Researcher: The target is the UPF0235 protein EA379_00945 from Planctomycetota.

Target sequence: MTTIIEPQPDGAILLRVKAVPGARRDAIAGPLGDRLKVRVSAPPEGGRANAAICAMVAAALGVRQRDVEVVSGRSAPEKSLRVRGAPADAAARLGV

Starting nanobody, numbered sequentially along the chain: EVQLVESGGGLVQPGGSLRLSCAASGSISGVIKMAWYRQAPGKGRELVAGILSSGATFYADSVKGRFTISRDNAKNTLYLQMNSLRPEDTAVYYCAFGKVDPETKEAKEYWGQGTLVTVSS

Folding the sequences together gives this model.
Amino acid sequence: MTTIIEPQPDGAILLRVKAVPGARRDAIAGPLGDRLKVRVSAPPEGGRANAAICAMVAAALGVRQRDVEVVSGRSAPEKSLRVRGAPADAAARLGV
Amino acid sequence: EVQLVESGGGLVQPGGSLRLSCAASGSISGVIKMAWYRQAPGKGRELVAGILSSGATFYADSVKGRFTISRDNAKNTLYLQMNSLRPEDTAVYYCAFGKVDPETKEAKEYWGQGTLVTVSS
């Protein structure tokens, strides 16, 4: 549980995700091991998937989309996101 | 565009119950989160409960065991069942949907105008 969301020294959080391709619609699917599973219709290796994932996380957490960025795994299904301004209850809002 | 209308608020005695409804109209495609927030006089707006599109629910600690969030997807309606109400639950309750536009991938948040809940003898 704590490995999905990791506090950062600058007050942000690091959010580990797994992008699963082929979905008819984009969705946050819940925990999968040490990652938050997200379903995307776009290929997980492409920039469209990264944008969709950041938008979904921003919508779930109530932060601005520009405050969610992919910091590793931009071309891989396993990605890490940095979220600035995340609420204290971010884990609960993500279902983790 | 989504329009949200809350209803079900009112005056209730401590220990009583209310059920809030939030009717959504317009396009709900791309909704990620549906949630209830509340704002008491002199305080900031706080999360009460929410549902992700996956069905996962979450609650503020102050309402766990007393409030239940649910949805009826056929009616595009979000509910909040509030039991064992206390004076500190007095607030304006707001429904909010977090949505992602399918084309632009822009995240947006839509809010209702609120419904007042007063818990007082």
């Amino acid at each position: 549980m704590t490995t999905i969301i990791e506090p950062q020294p600058d007050g942000a959080i690091l959010l580990r995700v797994k992008a699963v391709p082929g979905a008819r619609r984009d969705a946050i699917a819940g925990p999968l091991g040490d990652r938050l599973k997200v379903r995307v219709s776009a290929p997980p290796e492409g920039g469209r998937a990264n944008a969709a994932i950041c938008a979904m996380v921003a919508a779930a957490l109530g932060v601005r989309q520009r405050d969610v960025e992919v910091v590793s795994g931009r071309s891989a299904p396993e990605k890490s996101l940095r979220v600035r301004g995340a609420p204290a209850d971010a884990a609960a809002r993500l279902g983790v | 565009e989504v329009q949200l209308v809350e209803s079900g608020g009112g005056l209730v005695q401590p220990g009583g119950s209310l059920r809030l409804s939030c009717a959504a109209s317009g396009s709900i495609s791309g909704v990620i989160k549906m949630a209830w927030y509340r704002q008491a006089p002199g305080k900031g707006r706080e999360l009460v409960a929410g549902i992700l599109s996956s069905g996962a629910t979450f609650y503020a600690d102050s309402v766990k065991g007393r409030f239940t969030i649910s949805r009826d997807n056929a009616k595009n309606t979000l509910y909040l069942q509030m039991n064992s109400l206390r004076p500190e639950d007095t607030a304006v309750y707001y429904c909010a949907f977090g949505k992602v536009d399918p084309e632009t991938k822009e995240a947006k948040e839509y809010w209702g105008q609120g419904t007042l809940v007063t818990v007082s003898s």

Modeller: Every structure here, and every gain, loss or tie, is computed rather than measured.

Researcher: True or false: G98->D in the binder's CDR3 is predicted to cost binding.

Modeller: True, and the loss is large. Glycine only grazes the target's A59, and with aspartate there is no reliable pose. A charged side chain may fit poorly against that nonpolar helix surface.

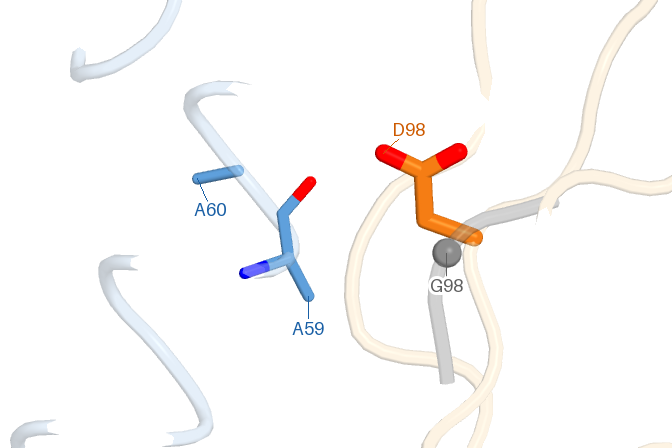
G98->D near the target's A59 and A60, with the old residue gray, the new one orange and the target's residues blue. Throughout, dashed lines are the polar contacts of just the one model drawn; the discussion ignores those that don't recur across predictions.

Researcher: Do K33->F in CDR1 and A107->F in CDR3 together weaken or strengthen the modelled grip?

Modeller: They weaken it greatly, leaving no convincing pose. Lysine packs against the target's A60 and hydrogen-bonds to its backbone, which a phenylalanine side chain cannot do. Alanine rests on the target's A55 and A59, where a ring may be too bulky. Either mutation could be responsible.

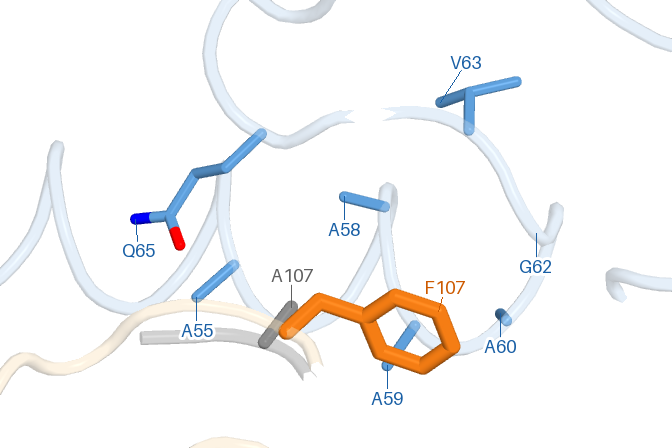
A107->F overlaid on the earlier pose, near the target's A55, A59 and Q65.

Researcher: Quick check on K33->M alone: gain, loss or wash?

Modeller: A large predicted loss, with no dependable pose. Methionine removes a like charge near the target's R93, but like phenylalanine it lacks the amino group for bonding to the target's A60 backbone. That bond probably matters more than the repulsion.

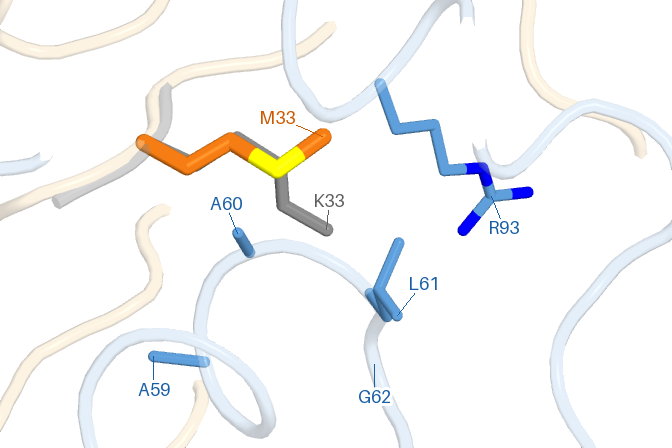
K33->M overlaid on the earlier pose, near the target's A60 and R93.

Researcher: Is S53->N in CDR2 a downgrade from the running best?

Modeller: No, a predicted upgrade, and it becomes the running best. Serine hardly reaches the target's A27, whereas asparagine packs against it and hydrogen-bonds to the target's D26 backbone. The binder's L52 and S54 also gain contacts with the target's I28, though the binder's V100 loses the target's M56. The longer amide seems to anchor CDR2 along this strand.

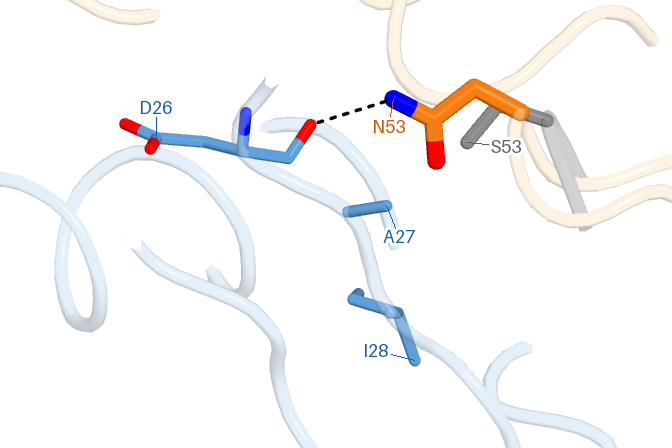
S53->N beside the target's D26, A27 and I28.

Researcher: Choose a label for L52->R in CDR2: beneficial, detrimental or neutral.

Modeller: Strongly detrimental in the prediction, with no trustworthy pose. Leucine nestles against the target's I28 and L94, and this greasy patch probably cannot accommodate a long, charged side chain.

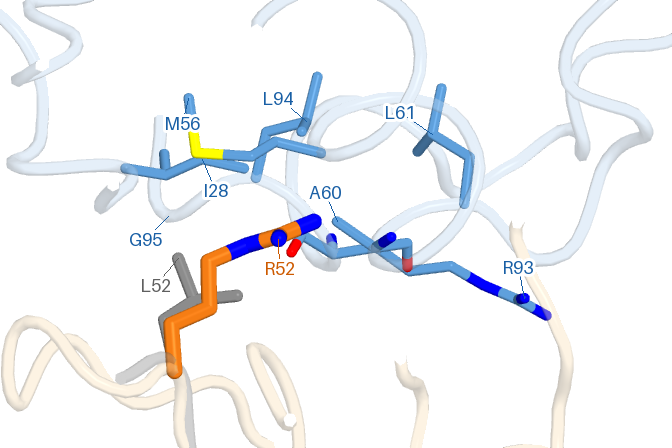
L52->R overlaid on the earlier pose, near the target's I28, R93 and L94.

Researcher: How does G98->D affect the bound state now that the binder carries N53?

Modeller: It is predicted to be greatly destabilised. Glycine still just brushes the target's A59, and aspartate again leaves no reliable pose. So faint a contact explains little; the loop may need glycine's small size or flexibility.

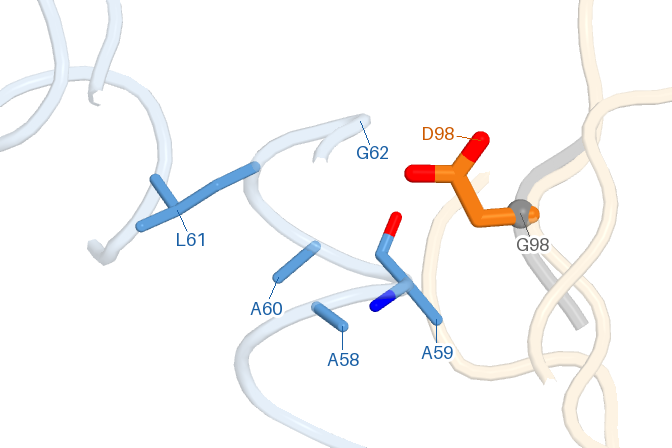
G98->D overlaid on the earlier pose, near the target's A58, A59 and A60.

Researcher: True or false: S54->G in CDR2 with E109->Y in CDR3 would cost binding.

Modeller: False; the pair gains predicted binding and is carried forward. Serine packs on the target's A29 and bonds to its I28 backbone; glycine gives up the packing and bonds to I28 backbone to backbone. Glutamate scarcely meets the target's G62, while tyrosine covers both G62 and A59, small residues that plausibly suit a flat ring. The binder's V100 also regains the target's M56. Neither mutation can be credited alone.

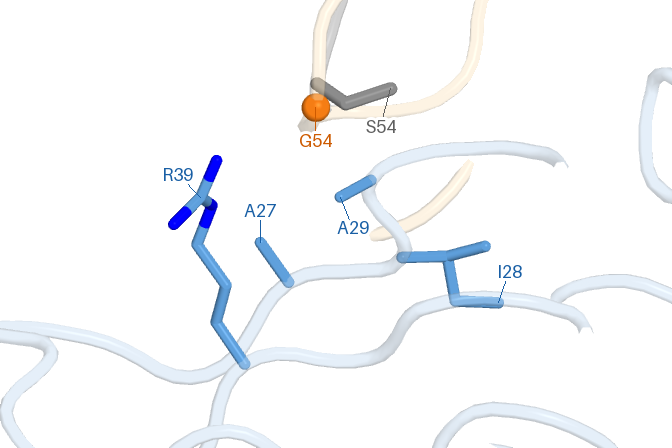
S54->G beside the target's A27, I28 and A29.

Researcher: Does F58->L in CDR2 weaken or strengthen the grip?

Modeller: It sharply weakens the predicted grip, and no credible pose remains. Phenylalanine spreads across the target's A92, R93 and G95. Leucine is hydrophobic too, so the ring's breadth is probably what counts.

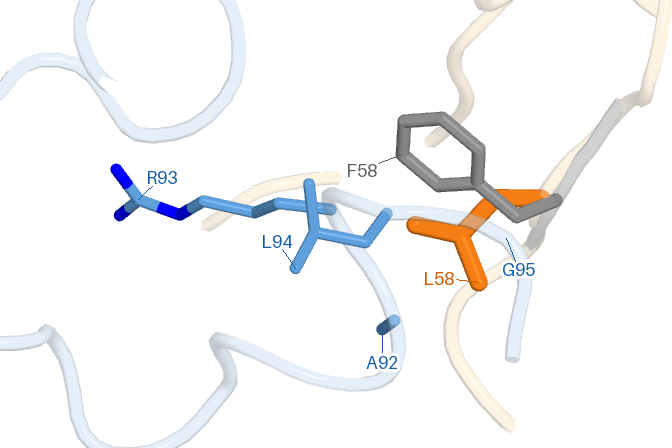
F58->L overlaid on the earlier pose, near the target's A92, R93 and G95.

Researcher: E106->R in CDR3: gain, loss or wash?

Modeller: A predicted wash, so glutamate stays. Both side chains merely skim the target's Q65, which probably explains why reversing the charge matters so little.

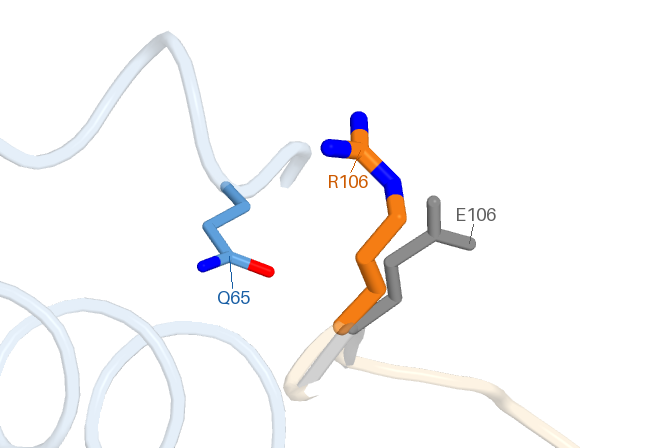
E106->R near the target's Q65.

Researcher: Should G54->K count as a downgrade from the running best?

Modeller: Yes, a large predicted downgrade, without a convincing pose. The binder's glycine lies close enough to the target's I28 for their backbones to hydrogen-bond. Serine also fits here, so lysine's length or charge is the likely trouble, perhaps because the target's R39 is nearby.

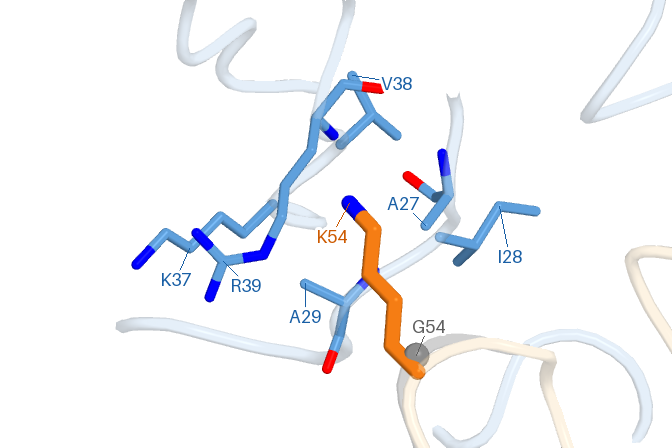
G54->K overlaid on the earlier pose, near the target's I28, K37 and R39.

Researcher: Which label suits I32->L in CDR1 with L52->K: beneficial, detrimental or neutral?

Modeller: Heavily detrimental, as modelled, with no dependable pose. Isoleucine packs against the target's I28, M56 and A59, and leucine branches differently. Lysine at binder position 52 brings charge to the target's I28 and L94, as arginine did. That could suffice, so the effect of I32->L is unknown.

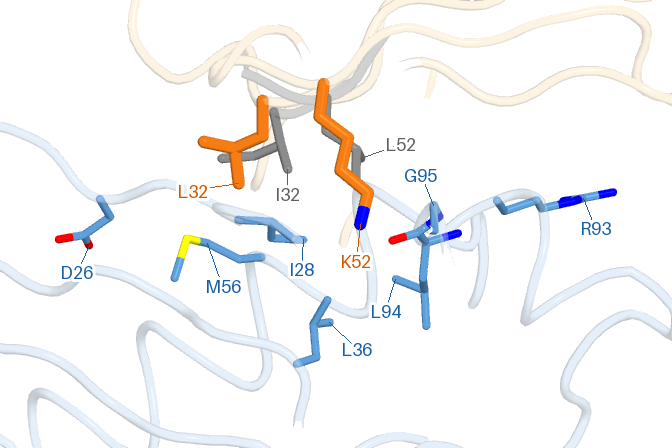
I32->L and L52->K overlaid on the earlier pose, near the target's I28, M56 and L94.

Researcher: What do F58->L and G98->T together do to the bound state?

Modeller: They severely destabilise it in the prediction, and no firm pose emerges. The binder loses its ring over the target's A92, R93 and G95, and adds a branched side chain by the target's A59. Since F58->L is so damaging alone, this says little about threonine.

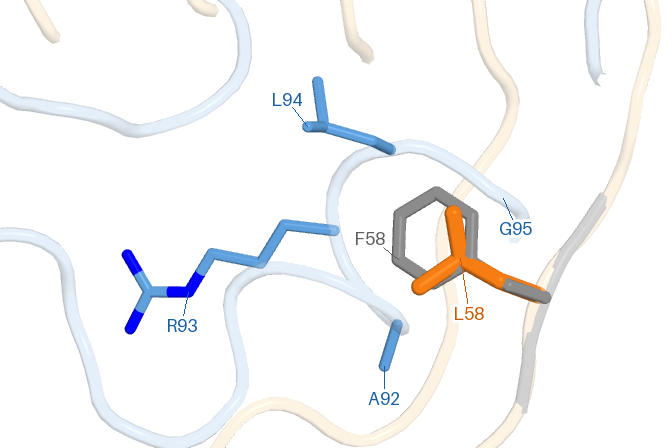
F58->L overlaid on the earlier pose, near the target's A92, R93 and G95.

Researcher: True or false: I32->T with Y109->F would cost the binder some binding.

Modeller: True, much predicted binding is lost, along with any reliable pose. Threonine puts a smaller, polar group against the target's I28, M56 and A59. Phenylalanine keeps the ring that covers the target's A59 and G62, dropping only the hydroxyl. Threonine seems the likelier cause, but this step cannot separate them.

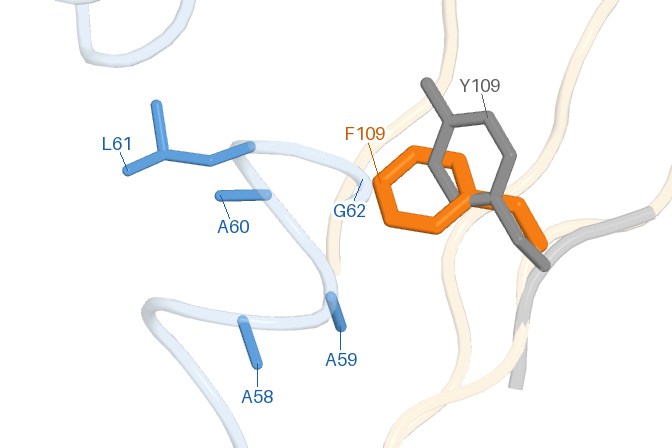
Y109->F overlaid on the earlier pose, near the target's A59 and G62.

Researcher: Do I32->M and G98->W weaken or strengthen the hold on the target?

Modeller: They weaken the predicted hold drastically, leaving no credible pose. Flexible methionine replaces the branched isoleucine against the target's I28, M56 and A59, while tryptophan adds great bulk where glycine just reaches A59. Crowding is plausible, though the blame cannot be divided.

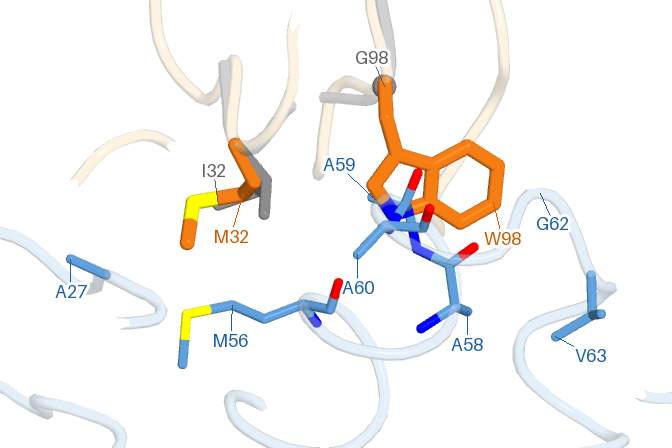
I32->M and G98->W overlaid on the earlier pose, near the target's M56, A59 and A60.

Researcher: A56->Y in the binder's CDR2: gain, loss or wash?

Modeller: A predicted gain, and the new running best. Alanine has no steady contact, but tyrosine packs against the target's G30, P31 and G95 and hydrogen-bonds to the G95 backbone. Glycine and proline offer good surfaces for a ring.

Other contacts shift too. The binder's K33 now bonds to the target's R93 backbone and escapes that residue's charge, while the binder's Y37 loses its hydrogen bond to R93. The binder's F58 takes over the target's L94 from L52.

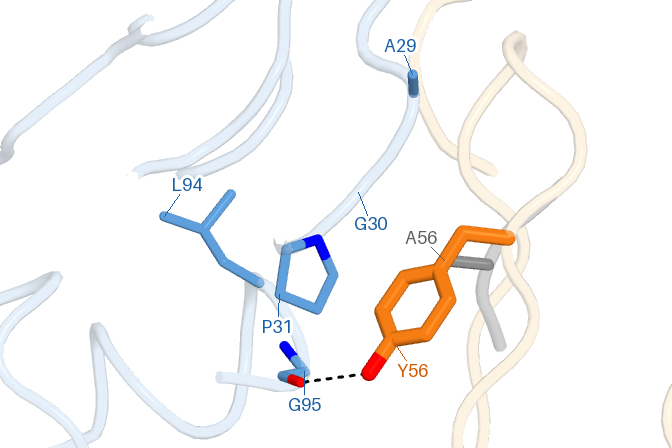
A56->Y beside the target's G30, P31 and G95.

Researcher: Is N53->Y with Y56->I a downgrade from the running best?

Modeller: Yes, a large one in the prediction. By now asparagine hydrogen-bonds with the target's R25, D26 and I28 and packs on A27, whereas tyrosine only leans on R25. Isoleucine at binder position 56 reaches the target's A29 but abandons G30, P31 and G95. The binder's G54 loses its backbone bond, and its K33 again faces the charge of the target's R93. CDR2 appears to lose its anchors, though each mutation's share is unknown.

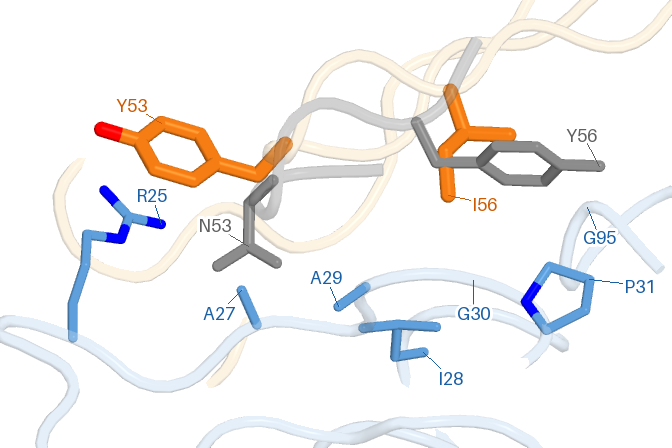
N53->Y and Y56->I near the target's R25, I28, A29, P31 and G95.

Researcher: Beneficial, detrimental or neutral: L52->I?

Modeller: Detrimental in the prediction, though less so than arginine, and leucine stays. Both isomers pack against the target's I28, so the contacts do not explain the drop.

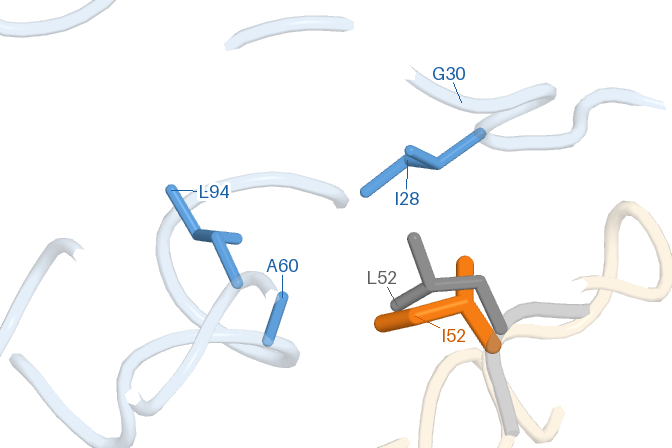
L52->I near the target's I28 and L94.

Researcher: Which design comes out best overall?

Modeller: The one carrying S53->N, S54->G, A56->Y and E109->Y. It is predicted to bind far better than the start, with a confidently modelled interface.

Final sequence: EVQLVESGGGLVQPGGSLRLSCAASGSISGVIKMAWYRQAPGKGRELVAGILNGGYTFYADSVKGRFTISRDNAKNTLYLQMNSLRPEDTAVYYCAFGKVDPETKEAKYYWGQGTLVTVSS

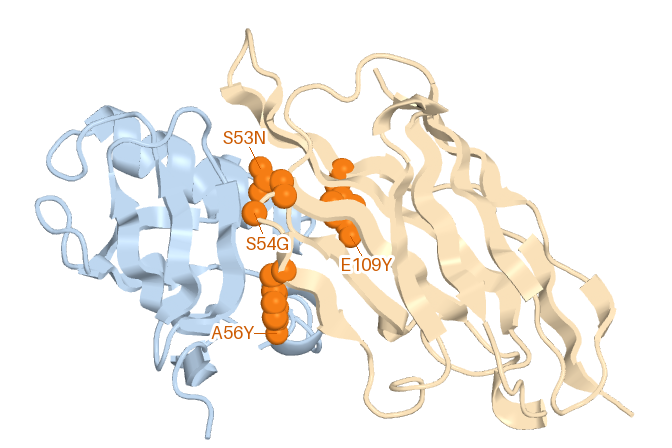
The final complex, with the target pale blue, the binder pale orange and the side chains that differ from the start as orange spheres.

Researcher: What does this target want from a binder?

Modeller: The predictions favor a CDR2 that hydrogen-bonds to the target's backbone from R25 to I28, using an amide at binder position 53 and a very small residue at 54. They also favor aromatic rings: tyrosine at 56 over the target's G30, P31 and G95, and phenylalanine at 58 across its R93 to G95. Tyrosine at 109 covers the target's A59 and G62, though its benefit appears only alongside the binder's G54.

Keep leucine at binder position 52 against the target's I28, and lysine at 33 to bond with the target's A60 and R93 backbones. The binder's I32, V100 and A107 supply nonpolar packing along the helix around the target's M56 and A59, although none is changed alone.

The predictions argue against arginine or even isoleucine at binder position 52, lysine at 54, leucine at 58, aspartate at 98 and hydrophobic replacements at 33. Position 106 accepts either charge tried.